The target is a BF1531-like N-terminal domain-containing protein from Bacteroidota, and the sequence used here may be a single domain of it. The site lies toward the C-terminal end of that sequence, where short helices and their loops lead into a strand. The binder is an antibody Fv.

Target sequence: MKVFSQLKKNLKQDFSALKTIKIALLGDTATQFLNQALRGTGYDRGYNLDIWEADFNQVEGQVFDPSSELYEFAPDVVVFFLSQS

Starting design: VH: DVQLQESGPSLVKPSQTLSLTCSVTGDSITSRLWSWIRKFPGNRLEYMGYVDKDGGASYNPSLKSRISITRDTSKNQYYLDLNSVTTEDTATYYCANVGLEYWGQGTLVTVSA VL: DIVLTQSPATLSVTPGNSVSLSCRASQSVEFLLHWYQQKSHESPRLLIKAVSVLESGIPSRFSGSGSGTDFTLSINSVETEDFGMYFCQQFQQKPPTFGGGTKLEIK

Predicted complex (target, then binder):
Amino acid sequence: MKVFSQLKKNLKQDFSALKTIKIALLGDTATQFLNQALRGTGYDRGYNLDIWEADFNQVEGQVFDPSSELYEFAPDVVVFFLSQS
Amino acid sequence: DVQLQESGPSLVKPSQTLSLTCSVTGDSITSRLWSWIRKFPGNRLEYMGYVDKDGGASYNPSLKSRISITRDTSKNQYYLDLNSVTTEDTATYYCANVGLEYWGQGTLVTVSA
Amino acid sequence: DIVLTQSPATLSVTPGNSVSLSCRASQSVEFLLHWYQQKSHESPRLLIKAVSVLESGIPSRFSGSGSGTDFTLSINSVETEDFGMYFCQQFQQKPPTFGGGTKLEIK
């Protein structure tokens, strides 16, 4: 497991040849660090993580509507981060 | 309102390609992602895959080598092609939006010699 | 794949009585657990979205609850129109998957 500063360094790398995994991330606007950590870790694992984010106040509208942007993004996995510091 | 209607043959022989059409009304086919689902005898449901807004597709890994989902925007239709069918592909096939809110009526396809 | 296990497979009930149908997930599906009803010769019909939110036009005798891996569809005072198949379904992780279904039938 790498420290966060090393993972941020990965964000400068070329992702274009990596396999893409689509992640929907739902939480408040403070999830920017989680996004960066996920993409940095993904690079180390050989993946380009394509991350769609929704704010905490959008969770209800996105999750409850099967025709919303969340479902139309068609994520490989959905992650909720509803508790922010 | 969005409406979907499946069409195609009800009987397909083993080793042939199963080909179905979904006609979409009430919405442009380019405005949403559209999927195929099937229900086997015994009530097991399987999500087969979808076509995206750019015309690409994503498939359930269990079907990846045999399945193709395409669209024709001028006809407002999308299609299922399932290659090399066996009797185990006998099912009711449904078209639906990717979020599974709008469903077609379903069409039974029997694979039999 | 996330496996959804529904129980019981068949549930016999006298109209007017209440029932609960179980759906258990092999891993957490958070809020992305939906319920469908399918009557004979019909396509599936969305009943409950996101664990507990009734779809528009669904009678209030239907309700959903649960969290994590354990989910319940409840029908208060079953009516004759409620008999049929019930499926849970998840969008937490690709591929989307369905439970094996519970058949609700008249006792």

Every structure and outcome described here is a model prediction, and none has been measured. Binder residues carry the prefix H: (heavy chain) or L: (light chain), target residues carry none, and numbering is sequential along each chain rather than following an antibody scheme.

In the starting design, the light chain covers F64 and Y71 in the helices, A74 to D76 in a loop, and V78 and F80 in the strand. The heavy chain meets P66, S67, E72 and A74. This design is the initial lead, and each variant is built on and compared with the current lead.

The first variant is L:Q92->I in CDR-L3, where the glutamine rests against V78 and hydrogen-bonds to its backbone through both main chain and side chain. Following this change, the binder is predicted to bind much less tightly, and the lead stays as it is. No reliable pose emerges. Isoleucine cannot make the side-chain hydrogen bond, but without a pose it is unclear whether that accounts for the drop.

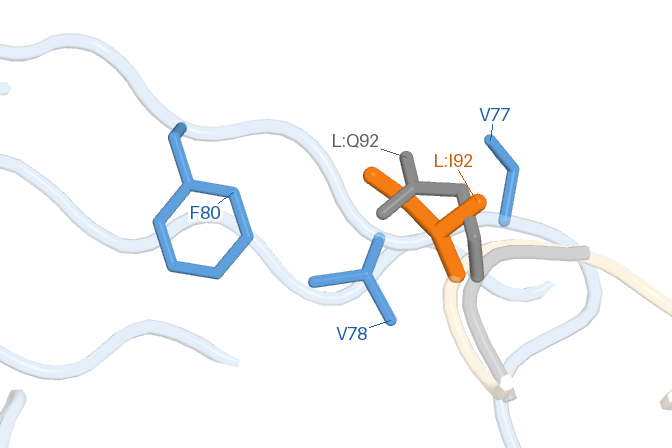
L:Q92->I is shown with target V77, V78 and F80, with the old side chain gray, the new one orange and target residues blue, as in all close-ups. Here and below, any dashes link polar atoms that lie close in one sampled model; the text goes by what most predictions agree on, which may be fewer bonds.

L:L32->F + L:F91->L swaps an aliphatic and an aromatic side chain. L:L32 in CDR-L1 lies against Y71, V78 and F80, and L:F91 in CDR-L3 against Y71. Introducing the pair brings a steep decline in predicted binding, and it is dropped. The complex cannot be modelled with confidence. Both positions remain hydrophobic, so shape may matter here, although either change could be responsible.

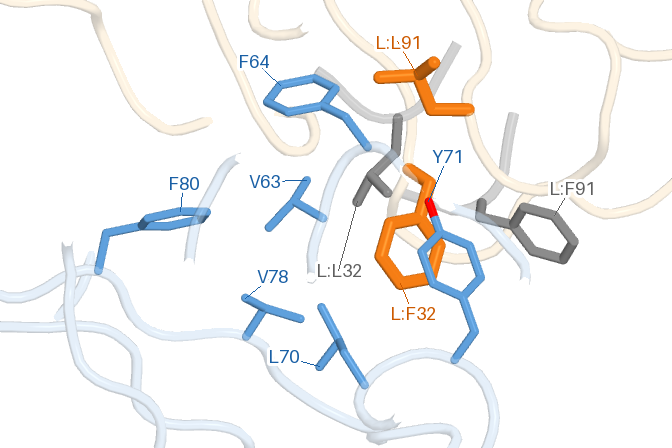
L:L32->F + L:F91->L is shown with target V63, F64, L70, Y71, V78 and F80.

H:G99->Y places an aromatic ring in CDR-H3, where the glycine only grazes P66 and Y71. Predicted binding under this change is severely impaired, and the glycine stays. The variant has no dependable pose. There may be too little room for a side chain, or the loop may need a backbone conformation that favors glycine.

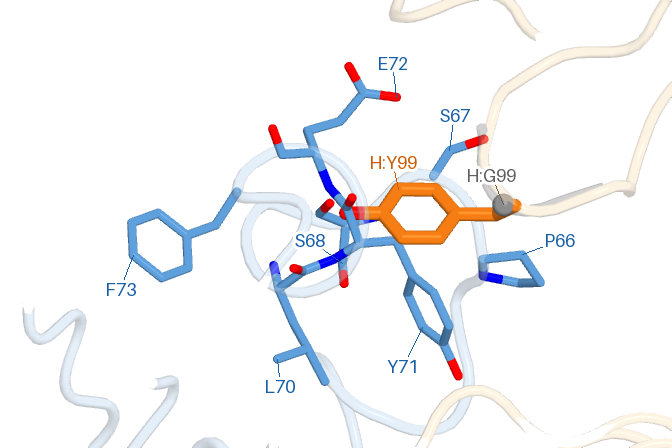
H:G99->Y is laid onto the earlier design's pose, with target P66, S67, S68, L70, Y71, E72 and F73.

L:Q93->M alters a CDR-L3 glutamine in faint contact with D76 and V77. The change leaves the design a stronger predicted binder, and it becomes the current lead. Methionine touches the same residues just as lightly, so the contacts do not explain the gain. A nonpolar side chain may simply be a better neighbor for V77.

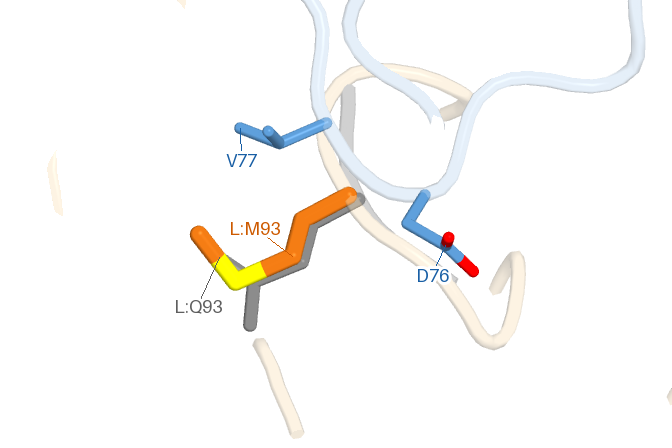
L:Q93->M is shown with target D76 and V77.

L:E30->V + L:F31->M changes adjacent CDR-L1 residues that both lean on F80. Predicted affinity improves, and both changes join L:M93 in the lead. L:V30 stays on F80, while L:M31 now reaches V59, V63 and F64 as well as F80. A flexible methionine may follow this hydrophobic surface better than a rigid ring, and valine removes a charge from its edge. The two contributions cannot be separated.

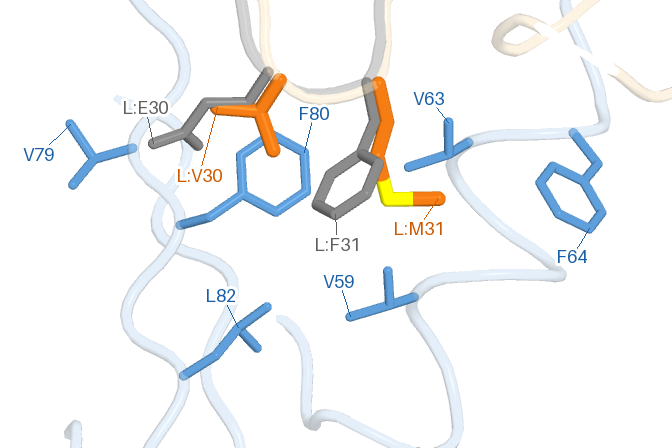
L:E30->V + L:F31->M is shown with target V59, V63, F64, V79, F80 and L82.

L:Q92->I is now made on this lead, in which the glutamine still hydrogen-bonds to the V78 backbone through main chain and side chain. The modelled complex is about as stable as before, and the change is not adopted. Isoleucine keeps the main-chain bond and packs against V78 and F80, perhaps offsetting the lost side-chain bond. Since the same change is very costly in the starting design, its effect appears to depend on the nearby residues altered since then.

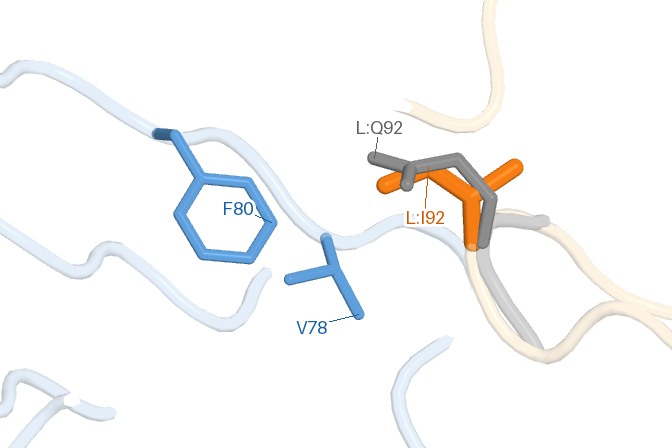
L:Q92->I is shown with target V78 and F80.

H:L33->D + L:F91->M involves both chains. H:L33 in CDR-H1 packs against E72 and shares a backbone hydrogen bond with it, while L:F91 rests on Y71. With these changes the binder is expected to bind far less tightly, and the lead is retained. The backbone bond survives and L:M91 still meets Y71, but H:D33 gives up the packing and brings a negative charge close to E72. Repulsion is a plausible cause, though the loss of the aromatic ring at L:91 may also contribute.

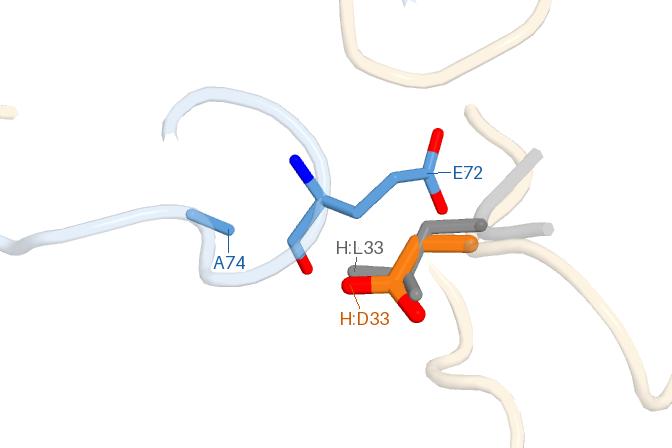
The H:L33->D change is shown with target E72 and A74.

L:P96->W replaces a CDR-L3 proline that has no consistent contact with the target. The result is an improvement in predicted binding, and this variant takes over as the lead. The tryptophan packs against A74, and L:M93 settles onto V77. Packing is lost between L:L32 and Y71, L:K49 and F64, and L:K94 and A74. The large ring probably fills space beside the small alanine that proline leaves open, outweighing those losses.

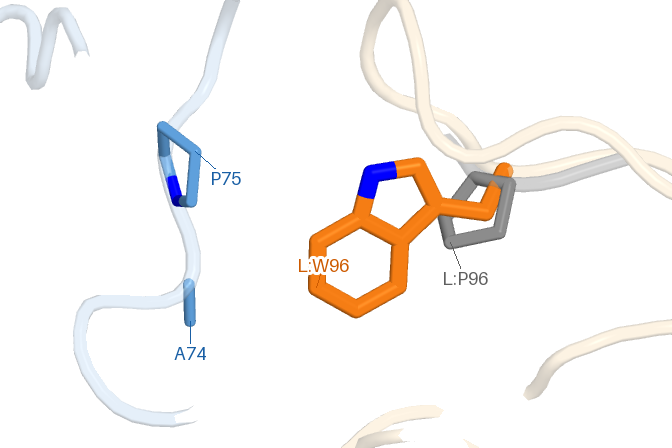
L:P96->W is shown with target A74 and P75.

L:L32->D + L:K49->Y changes the leucine that now contacts V63, V78 and F80, along with a framework lysine lying against P66. Computed binding is greatly impaired, and neither change is kept. No trustworthy pose is obtained. Burying a carboxylate among hydrophobic residues would be costly, and tyrosine may be too bulky at L:49, but the pair does not reveal which matters more.

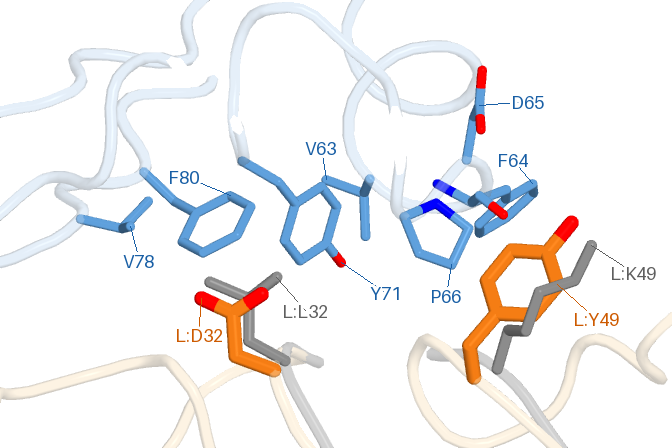
L:L32->D + L:K49->Y is laid onto the earlier design's pose, with target V63, F64, D65, P66, Y71, V78 and F80.

L:V30->F enlarges a CDR-L1 side chain that sits against F80. It leaves the design about as good a predicted binder, so valine remains. The phenylalanine also contacts F80. Elsewhere, H:R32 gains packing with E72, L:M31 trades F64 for V59, and L:M93 leaves V77. Glutamate, valine and phenylalanine all reach only F80 from here, which suggests a peripheral position where extra bulk adds little.

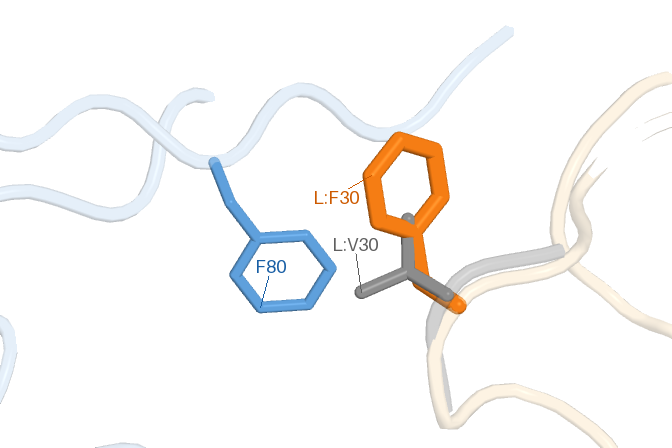
L:V30->F is shown with target F80.

L:V53->E puts a charge in CDR-L2, where the valine touches F64. Predicted affinity is roughly maintained, and the lead is unchanged. Glutamate still packs against F64, while L:L32 regains Y71, L:K49 regains F64 and L:M31 loses F64. The position is probably exposed enough for the methylene groups to meet the ring while the carboxylate stays in solvent.

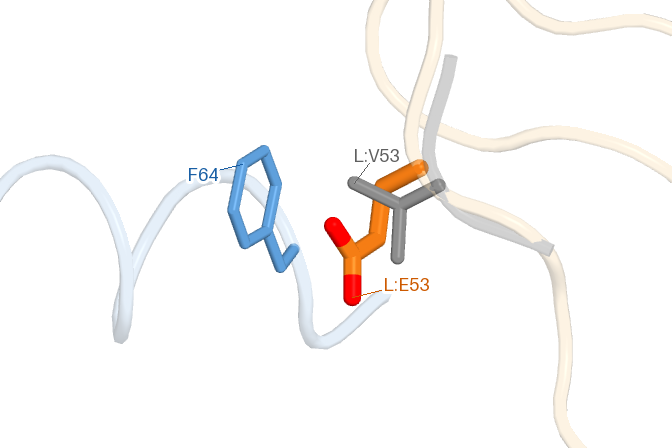
L:V53->E is shown with target F64.

H:G99->V returns to the CDR-H3 glycine that skims P66 and Y71, this time with a small branched side chain. The change strongly destabilizes the modelled complex and is discarded. Valine does pack against P66 and Y71, H:K53 reaches E72, and H:E101 is no longer close to the like-charged D65. However, H:L33 loses its backbone hydrogen bond to E72, and H:V98 loses its packing there. Together with the tyrosine result, this suggests that a side chain at H:99 disturbs the seating of the heavy chain, even when it adds contacts of its own.

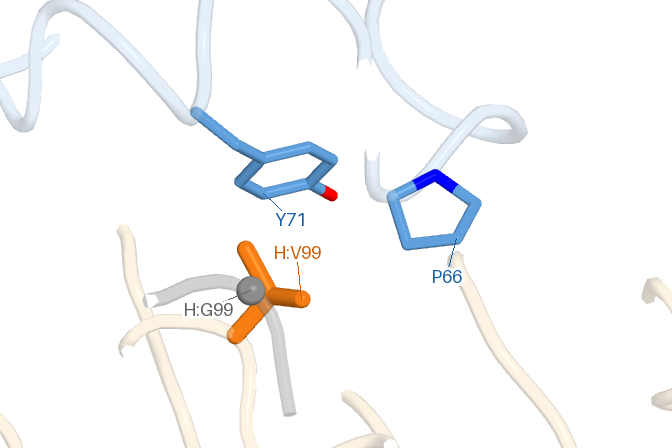
H:G99->V is shown with target P66 and Y71.

H:Y50->F removes the hydroxyl from a CDR-H2 tyrosine that rests on A74. The binder is then predicted to bind about as tightly as the current lead, which keeps its tyrosine. Phenylalanine preserves the A74 contact, and elsewhere L:M31 slips off F64. The ring appears sufficient for this contact, with little need for the hydroxyl.

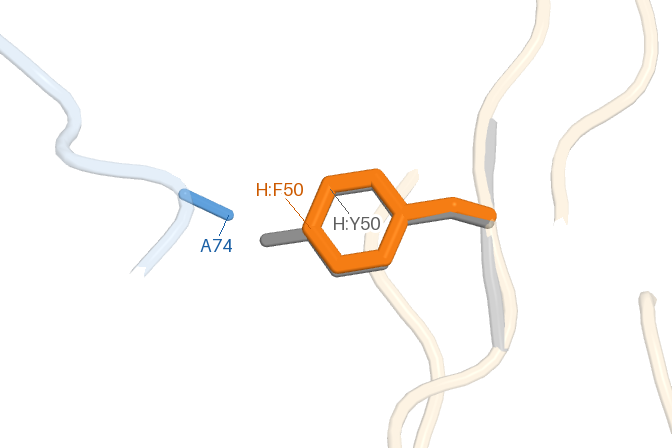
H:Y50->F is shown with target A74.

L:K49->W changes the framework lysine beside P66 on its own. It produces a sharp decline in predicted binding and is not carried forward. Tryptophan spreads across F64, D65 and P66, but the hydrogen bond from L:H34 to Y71 disappears. The bulky ring may shift the target away from that bond, and it also removes a positive charge near the acidic D65. Either effect could apply to the earlier tyrosine too.

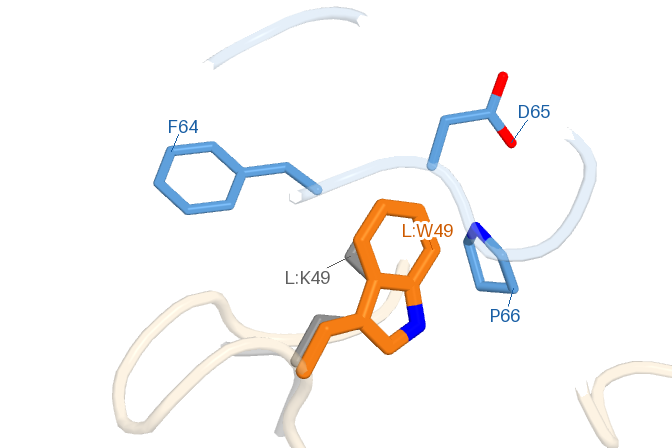
L:K49->W is shown with target F64, D65 and P66.

L:L32->S + L:F91->P shrinks both the leucine on V63, V78 and F80 and the phenylalanine on Y71. Expected binding is heavily impaired, and the lead stands. Serine only brushes V78 and F80, and proline makes scant contact with Y71 and V78. H:V98 moves from E72 to Y71, H:L33 loses its backbone bond to E72, and L:M31 leaves F64. The pair probably hollows out the hydrophobic center of the interface, and proline may also distort CDR-L3.

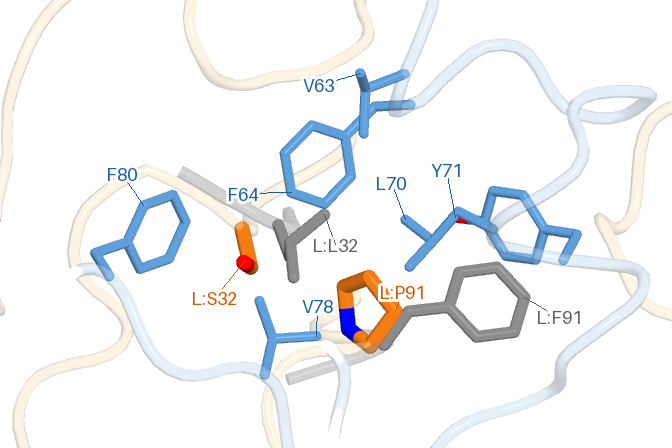
L:L32->S + L:F91->P is shown with target V63, F64, L70, Y71, V78 and F80.

The best design overall carries L:E30->V + L:F31->M + L:Q93->M + L:P96->W, with the heavy chain unchanged. It is predicted to bind far better than the starting design, and its modelled interface is of moderate confidence.

Final design: VH: DVQLQESGPSLVKPSQTLSLTCSVTGDSITSRLWSWIRKFPGNRLEYMGYVDKDGGASYNPSLKSRISITRDTSKNQYYLDLNSVTTEDTATYYCANVGLEYWGQGTLVTVSA VL: DIVLTQSPATLSVTPGNSVSLSCRASQSVVMLLHWYQQKSHESPRLLIKAVSVLESGIPSRFSGSGSGTDFTLSINSVETEDFGMYFCQQFQMKPWTFGGGTKLEIK

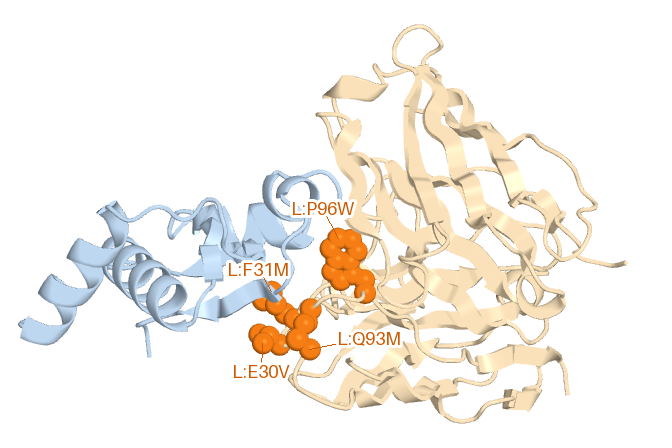
The final complex is shown with the target pale blue, the binder pale orange and the side chains that differ from the start as orange spheres.

The predictions favor a binder that covers the hydrophobic surface of V63, F64, Y71, V78 and F80 with well-fitted nonpolar side chains. Leucine at L:32 and phenylalanine at L:91 sit at its center, and every variant altering either fares much worse, although neither is changed alone. Around them, the favored residues are valine at L:30 together with methionine at L:31, methionine at L:93 beside V77, and tryptophan at L:96 against A74.

The final model also retains a set of polar contacts. L:H34 hydrogen-bonds to Y71, L:Q92 to the V78 backbone, H:L33 to E72, and H:R32 and H:E101 to S67, while L:K94 forms a main-chain hydrogen bond and a salt bridge with D76. Phenylalanine at L:30 or H:50 and glutamate at L:53 are tolerated without predicted gain, as is isoleucine at L:92 in only one of the two backgrounds tried.

The predictions argue against replacing the glycine at H:99 or putting a large aromatic residue in place of the lysine at L:49. Less directly, since the evidence comes from paired changes, they disfavor an acidic residue at H:33 facing E72 and a charged or small polar residue at L:32. Added bulk is favored where there appears to be room for it, and disfavored where it costs the hydrogen bonds to Y71 or E72.